The surface this binder covers is a largely helical stretch near the start of its target, a toxin from Gammaproteobacteria. Aliphatic and aromatic side chains line the patch, with acidic and polar ones around them. The binder, a 78-residue miniprotein, meets it with two helices.

Target sequence: MHRIHKQHQAEQDLIDIWIYSCGNWGAIQADNYLDEAFKNIAENPEIGVNINYIRPGYLKYSVKEHIIFYRIQKSTIHIVRVLGNEMDYIQHL

Starting binder: NEEEEEEEEEELAEIIYKKFLKFARIEIKKRKNEDKEEVEKALMKHFIKVLKRFGMSPDSIKRQAKRMRKKIKELLNQ

A model of the two together, with the target as the first chain:
Amino acid sequence: MHRIHKQHQAEQDLIDIWIYSCGNWGAIQADNYLDEAFKNIAENPEIGVNINYIRPGYLKYSVKEHIIFYRIQKSTIHIVRVLGNEMDYIQHL
Amino acid sequence: NEEEEEEEEEELAEIIYKKFLKFARIEIKKRKNEDKEEVEKALMKHFIKVLKRFGMSPDSIKRQAKRMRKKIKELLNQ
């Protein structure tokens, strides 16, 4: 079972999601599906879609309103970014 | 060790403070026709929830809330 490590920018993405979510319900919903997604990635890292042609070694996993970008290093999954699914994420990677 | 953990906590608290202050400036402008005390209360409640969500200790929450309330009051009186 892999460990989840959220990189600095991913931590800031999560803080932004919580601060800018309209109402507490929106933040709680995002927490719930993002936490479940992190758990799913830790249990089965190959569920993400490989985006090697954009960023070698990276995977993306779409969940509701967000996309989780990550890479795998040994037994650790590094969460690189958590971006809104409407963003042009190439500019933000 | 405890010193490194406290230093990391304070760094995260500062990140949250700066991000929340940016949000608060936007909200205060949007809600300028509302009761200032109600806007302050709503923002402080939200700020404390964010600090708790990201694992701030009660002592850190007390310190950061004091800083933020002072700043929000200044912004509301402009």
């Amino acid at each position: 079972m892999h460990r989840i490590h959220k990189q600095h920018q991913a931590e800031q993405d999560l803080i932004d999601i919580w601060i800018y979510s309209c109402g507490n319900w929106g933040a709680i919903q995002a927490d719930n599906y993002l936490d479940e997604a992190f758990k799913n990635i830790a249990e089965n890292p190959e569920i993400g879609v490989n985006i090697n042609y954009i960023r070698p070694g990276y995977l993306k996993y779409s969940v509701k309103e967000h996309i989780i970008f990550y890479r795998i290093q040994k037994s650790t999954i590094h969460i690189v970014r958590v971006l809104g699914n409407e963003m042009d994420y190439i500019q933000h990677l | 060790n405890e010193e490194e953990e406290e230093e990391e906590e304070e760094e995260l608290a500062e990140i949250i403070y700066k991000k929340f202050l940016k949000f608060a400036r936007i909200e205060i402008k949007k809600r300028k026709n509302e009761d200032k005390e109600e806007v302050e209360k709503a923002l402080m409640k939200h700020f404390i929830k964010v600090l708790k969500r990201f694992g701030m200790s009660p002592d850190s929450i007390k310190r950061q809330a004091k800083r933020m309330r002072k700043k929000i009051k200044e912004l509301l009186n402009q």

At the outset, the binder's first helix lays I16, K19, F20 and F23 along the target's Q12, I15, D16, I19 and Y20. Its second helix brings H46, K49, V50, R53 and F54 to the target's L14, I15, W18, I19, N24 and D31. All mutations are in the binder, and each mutant is built on the current lead, the best design up to that point. Every structure and outcome here is computed rather than measured, and real binding may differ.

Is K19→R worth making? Not for binding, as no change is expected. The lysine, on the first helix, forms a salt bridge with the target's D16 and a hydrogen bond with its Q12, while lying against its I15. Arginine, also long and positive, preserves these interactions, which probably explains the tie. A few contacts shift elsewhere to no net effect, and the starting design remains the current lead.

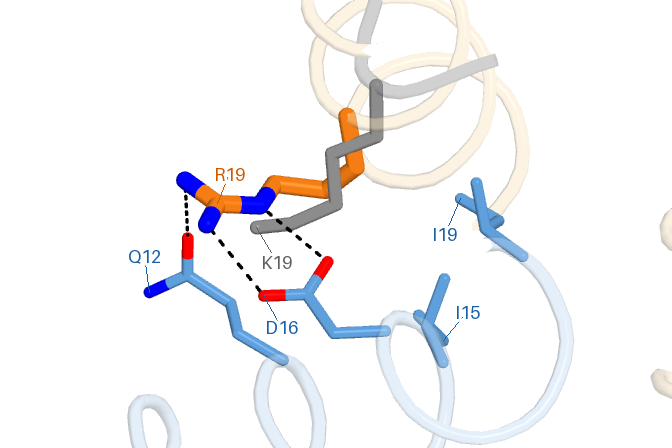
K19→R beside the target's Q12, I15, D16 and I19, with the old side chain in gray, the new one in orange and target residues in blue. These views use one predicted model apiece and draw its polar contacts as dashes; the text counts only contacts that most of the models share.

Where does the K19→Y/F23→K/H46→D mutant land relative to the current lead? Far below it in predicted binding. No reliable placement on the target emerges, so only the old contacts can be read. The mutations remove the charge that pairs with the target's D16, the ring covering its I19 and Y20, and the histidine that hydrogen-bonds to its I19 backbone. Any of these losses could matter.

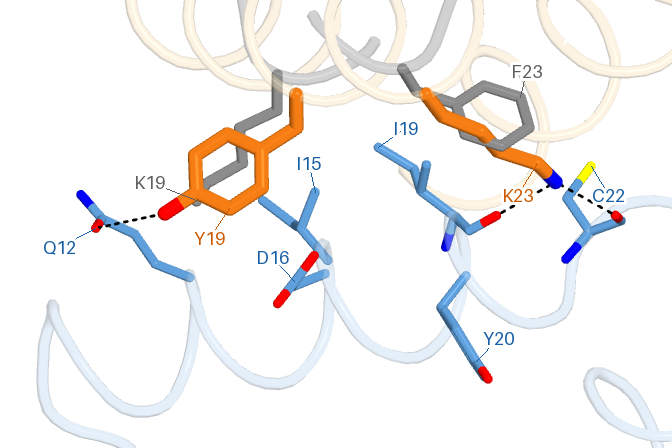
K19→Y and F23→K, with the target's Q12, I15, D16, I19, Y20 and C22.

Would you keep the I16→F/I26→N/F54→Y mutant or drop it? Drop it, since predicted binding suffers badly. In the current lead, binder I16 rests against the target's I15, binder I26 just brushes its Y20, and binder F54 sits among its L14, I15 and W18. The mutant's position on the target is too uncertain to interpret. Added bulk at 16 or a hydroxyl at 54 might disturb this nonpolar packing, but the three mutations cannot be separated.

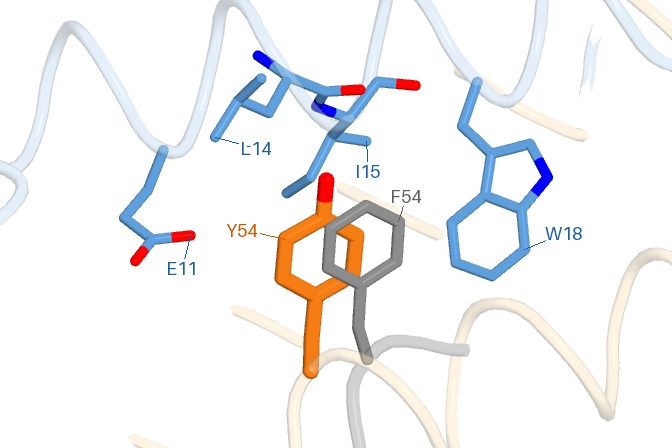
F54→Y among the target's E11, L14, I15 and W18.

Does binding rise after K49→S? No, it is predicted to stay flat. This second-helix lysine leans on the target's N24, whereas the short serine only grazes the target's W18. Binder V50 also picks up contact with W18. The lysine's touch on N24 seems dispensable, and the current lead stands.

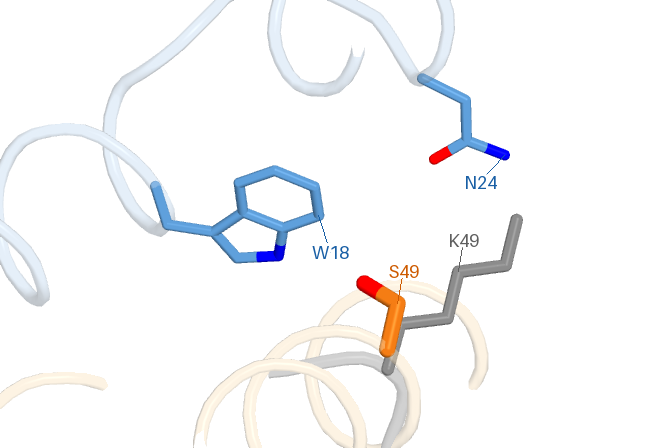
K49→S near the target's W18 and N24.

Compared with the current lead, does F54→W improve binding? Yes, the prediction is that it does. Tryptophan keeps the phenylalanine's contacts with the target's L14, I15 and W18 and adds a hydrogen bond to the target's E11. An indole offers a broad nonpolar face and an NH donor, which plausibly suits a hydrophobic patch with a carboxylate at its edge. Binder V50 gains contact with the target's W18, while binder R53 loses its packing against the target's D31 but retains the salt bridge. This mutant becomes the current lead.

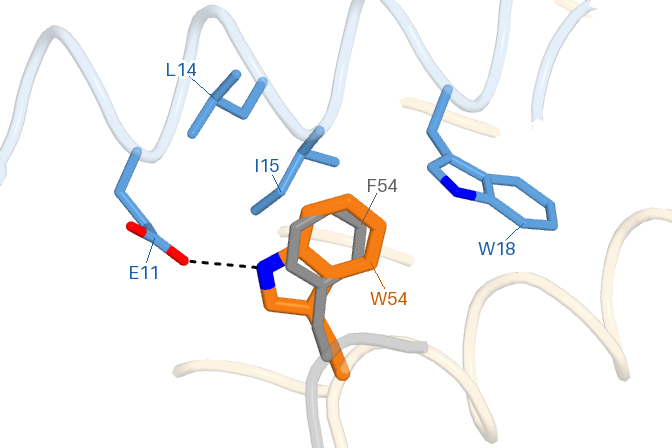
F54→W with the target's E11, L14, I15 and W18.

Is there anything to gain from L12→I? Not in binding, which is expected to hold steady. The first-helix leucine only skims the target's I15, and isoleucine has no consistent contact with the target, though binder I15 now meets the target's Q12. Position 12 appears too peripheral for this small change of shape to matter, and the mutation is not carried forward.

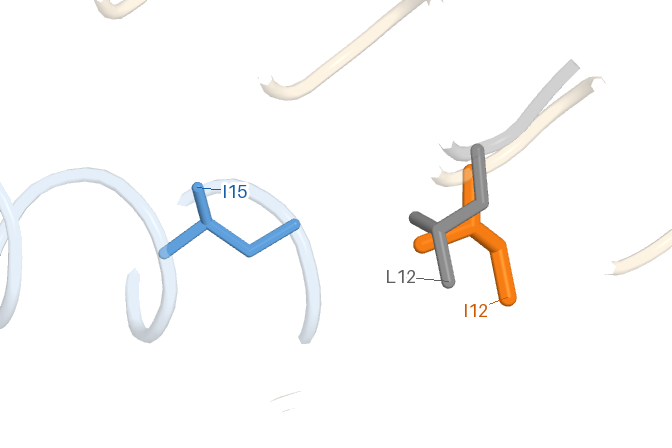
L12→I next to the target's I15.

Where does L12→A/K19→Y/H46→Q fall against the current lead? Far beneath it, by the prediction. The mutant finds no convincing way to sit on the target. Binder L12 had little contact to lose, but binder K19 held the salt bridge to the target's D16, and binder H46 touched the target's W18 and I19 and hydrogen-bonded to the I19 backbone. K19→Y has now appeared in two large drops, though never alone.

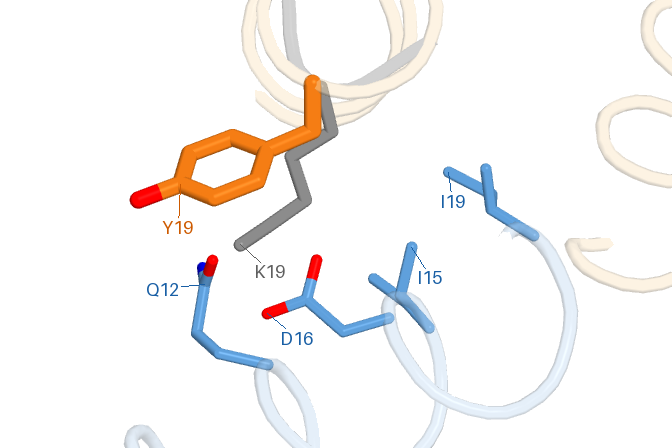
K19→Y, with the mutant laid onto the earlier design's pose, beside the target's Q12, I15, D16 and I19.

Should W54→I be kept or dropped? Dropped, because modelled binding falls steeply. Isoleucine reaches only the target's I15, giving up L14, W18 and the hydrogen bond to E11. Binder K49 also comes away from the target's N24. Being hydrophobic is apparently not enough at 54, where a compact, branched side chain cannot span what the indole covers.

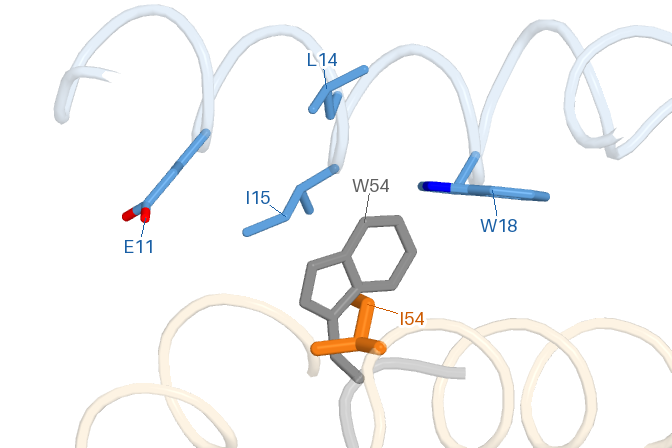
W54→I facing the target's E11, L14, I15 and W18.

Does V50→N raise binding? No, it is predicted to fall. The valine, on the second helix, nestles against the target's W18 and I19. Asparagine keeps those contacts and adds a hydrogen bond to the I19 backbone, but binder H46 loses its packing against that residue and binder W54 loses its bond to the target's E11. The new bond may not repay the cost of placing a polar amide in nonpolar surroundings and unsettling its neighbors. Valine stays.

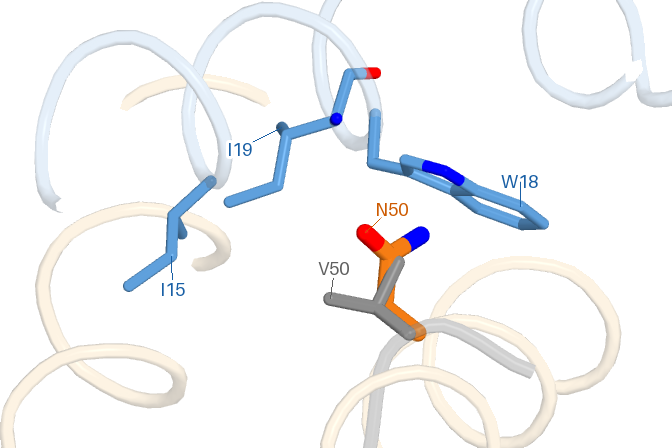
V50→N with the target's I15, W18 and I19.

Set beside the current lead, does the W54→Y mutant bind better? No, its computed binding declines. Tyrosine contacts only the target's I15, without tryptophan's hold on L14 and W18 or its hydrogen bond to E11. Binder H46 also stops packing against the target's I19. The loss is milder than with isoleucine, so a ring may help, but tyrosine's shape and hydroxyl position seem a poorer match than the indole. Tryptophan remains.

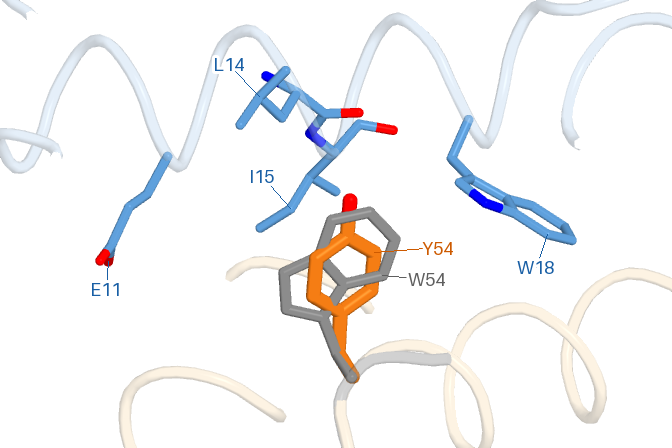
W54→Y alongside the target's E11, L14, I15 and W18.

Is K19→Y/F20→L/V50→L worth adopting? Probably not, as a large fall in binding is predicted. The complex is too uncertain to show new contacts. Beyond removing the charge facing the target's D16, this mutant reshapes both binder F20 and binder V50, which meet the target's I19 from opposite helices. Both leucines are nonpolar, so poor fit, the lost salt bridge or both could be responsible.

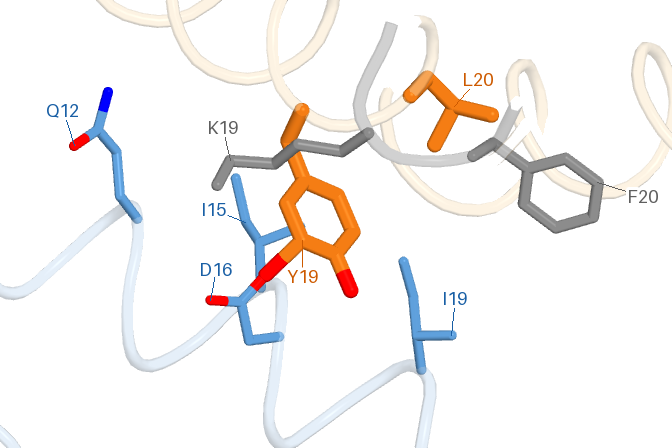
K19→Y and F20→L near the target's Q12, I15, D16 and I19.

Where does V50→F stand relative to the current lead? Its predicted binding is far lower. Valine fits against the target's W18 and I19, but with phenylalanine there is no trustworthy bound arrangement. Since this mutation comes alone, the likely reading is that a rigid ring needs more room than position 50 offers.

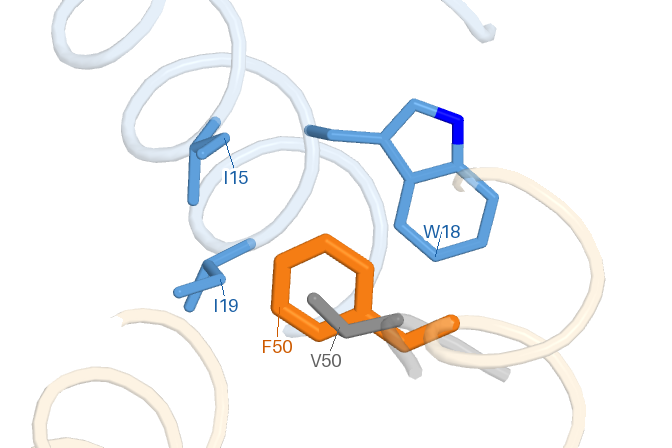
V50→F beside the target's I15, W18 and I19.

Would you keep V50→M or let it go? Let it go, for binding is expected to suffer greatly. Methionine retains valine's contacts with the target's W18 and I19 and extends to its I15, so the contacts alone do not explain the drop. Together with the phenylalanine result, it suggests that even a flexible side chain can crowd this spot.

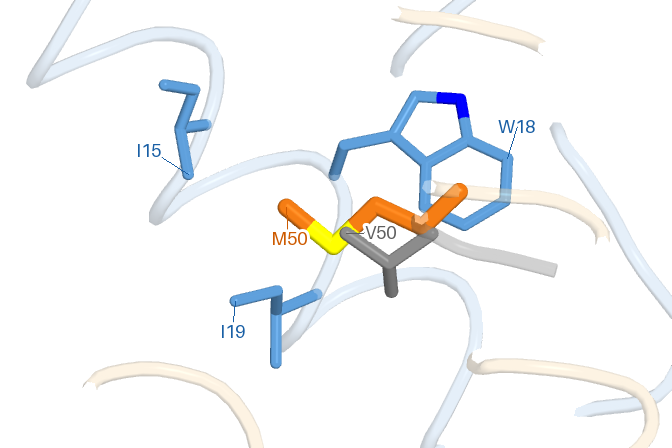
V50→M against the target's I15, W18 and I19.

Does binding go up after I15→V/F23→Y/H46→I? Yes, a rise is predicted. Binder position 15 stays marginal, with valine lightly brushing the target's Q12 and I15. Tyrosine at 23 covers the target's I19 and Y20 as phenylalanine did. At 46, isoleucine trades histidine's contacts with the target's W18 and I19, including the backbone hydrogen bond, for packing against its C22 and G23. Binder K49 leaves the target's N24.

A nonpolar side chain may lie well over the backbone that glycine leaves exposed, but none of these mutations is tested alone, so the credit is shared. All three enter the current lead.

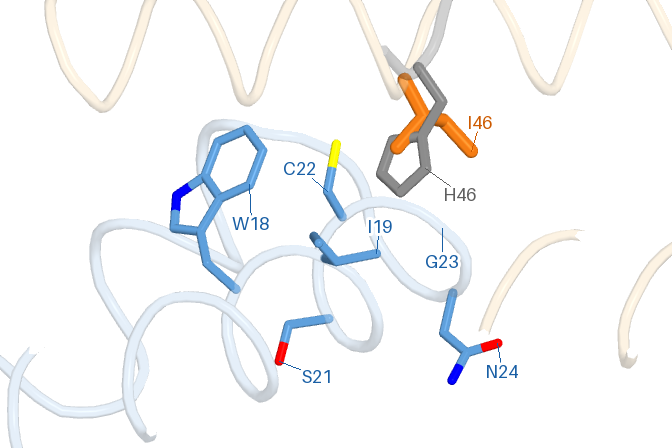
H46→I with the target's W18, I19, S21, C22, G23 and N24.

Does V50→A bind better than the current lead? No, the two are predicted to be on a par. Alanine keeps contact with the target's W18 but no longer reaches its I19, while binder R53 settles against the target's D31. Position 50 thus seems to tolerate shrinking much better than growing, consistent with a tight space. With no gain, valine is retained.

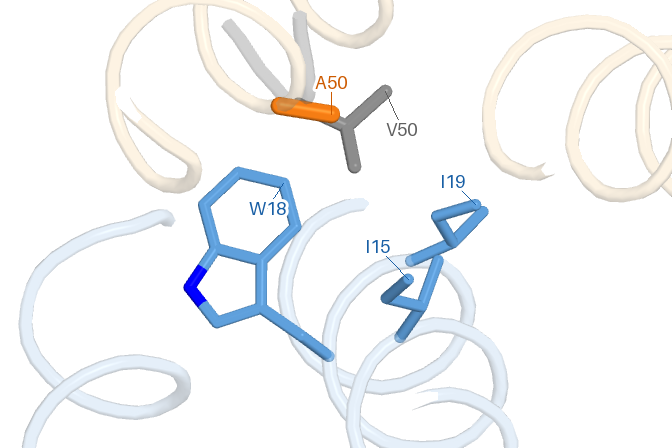
V50→A by the target's I15, W18 and I19.

Would V15→E/F20→D/R53→Q be worthwhile? Probably not, since predicted binding drops sharply. The binder adopts a different pose, in which neither new acidic residue keeps steady contact with the target. Binder F20 had covered the target's I19, and binder R53 had lain against its W18 while pairing with its D31. Glutamine merely grazes the target's A30 and D35. Losing a nonpolar contact and a salt bridge while adding negative charge near an acidic surface could explain the shift, though no single mutation can be blamed.

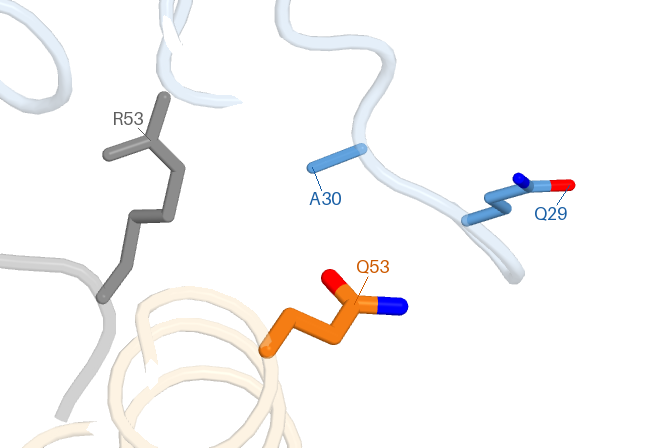
R53→Q, with the old binder laid onto the new pose, near the target's Q29 and A30.

Where does L12→Q/Y23→M/K49→I land next to the current lead? Far below, according to the prediction. Glutamine at 12 stays at the fringe, skimming the target's E11 and I15, and isoleucine at 49 touches the target's W18 as lysine did. Methionine at 23 keeps the target's I19 but loses its Y20. Binder I46 also slips off the target's G23, while binder R53 gains a salt bridge to its D35. The missing ring at 23 is a plausible cause, though not an isolated one, and the current lead is unchanged.

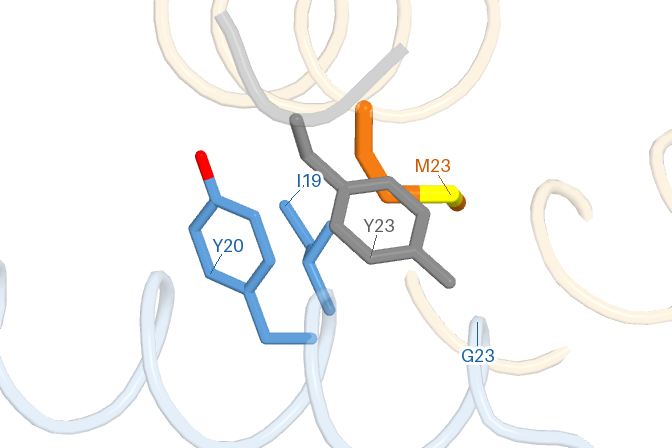
Y23→M with the target's I19, Y20 and G23.

The best design overall carries I15→V/F23→Y/H46→I/F54→W. Its predicted binding is far better than the starting design's, and its interface is modelled with confidence.

Final binder: NEEEEEEEEEELAEVIYKKFLKYARIEIKKRKNEDKEEVEKALMKIFIKVLKRWGMSPDSIKRQAKRMRKKIKELLNQ

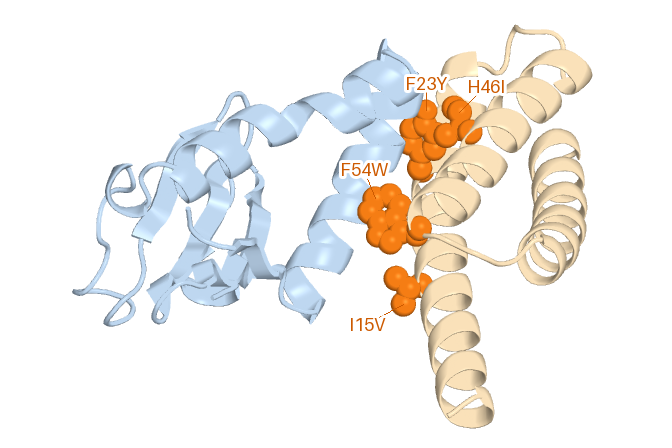
The whole final complex, with the target in pale blue, the binder in pale orange and side chains that differ from the start as orange spheres.

What does this target want from a binder? The predictions favor close nonpolar cover of its L14, I15, W18 and I19, with polar partners for the acidic residues around them. The clearest preferences are at binder positions 54 and 50. Tryptophan at 54 spans the patch and hydrogen-bonds to the target's E11, ahead of phenylalanine, tyrosine and isoleucine. Position 50 does best with a small nonpolar residue, valine or alanine.

With less certainty, since the evidence comes mostly from combined mutations, the predictions favor lysine or arginine at binder position 19 for the target's D16, and arginine at 53 for its D31. They also favor binder I16 and F20 over the target's I15 and I19, an aromatic ring at 23 reaching its Y20, and isoleucine at 46 against its C22 and G23. Binder positions 12 and 49 each accept the one single mutation tried there. The changes to avoid are a bulky or polar residue at 50, a smaller one at 54, and combinations that strip away the positive charges or the first helix's aromatic rings.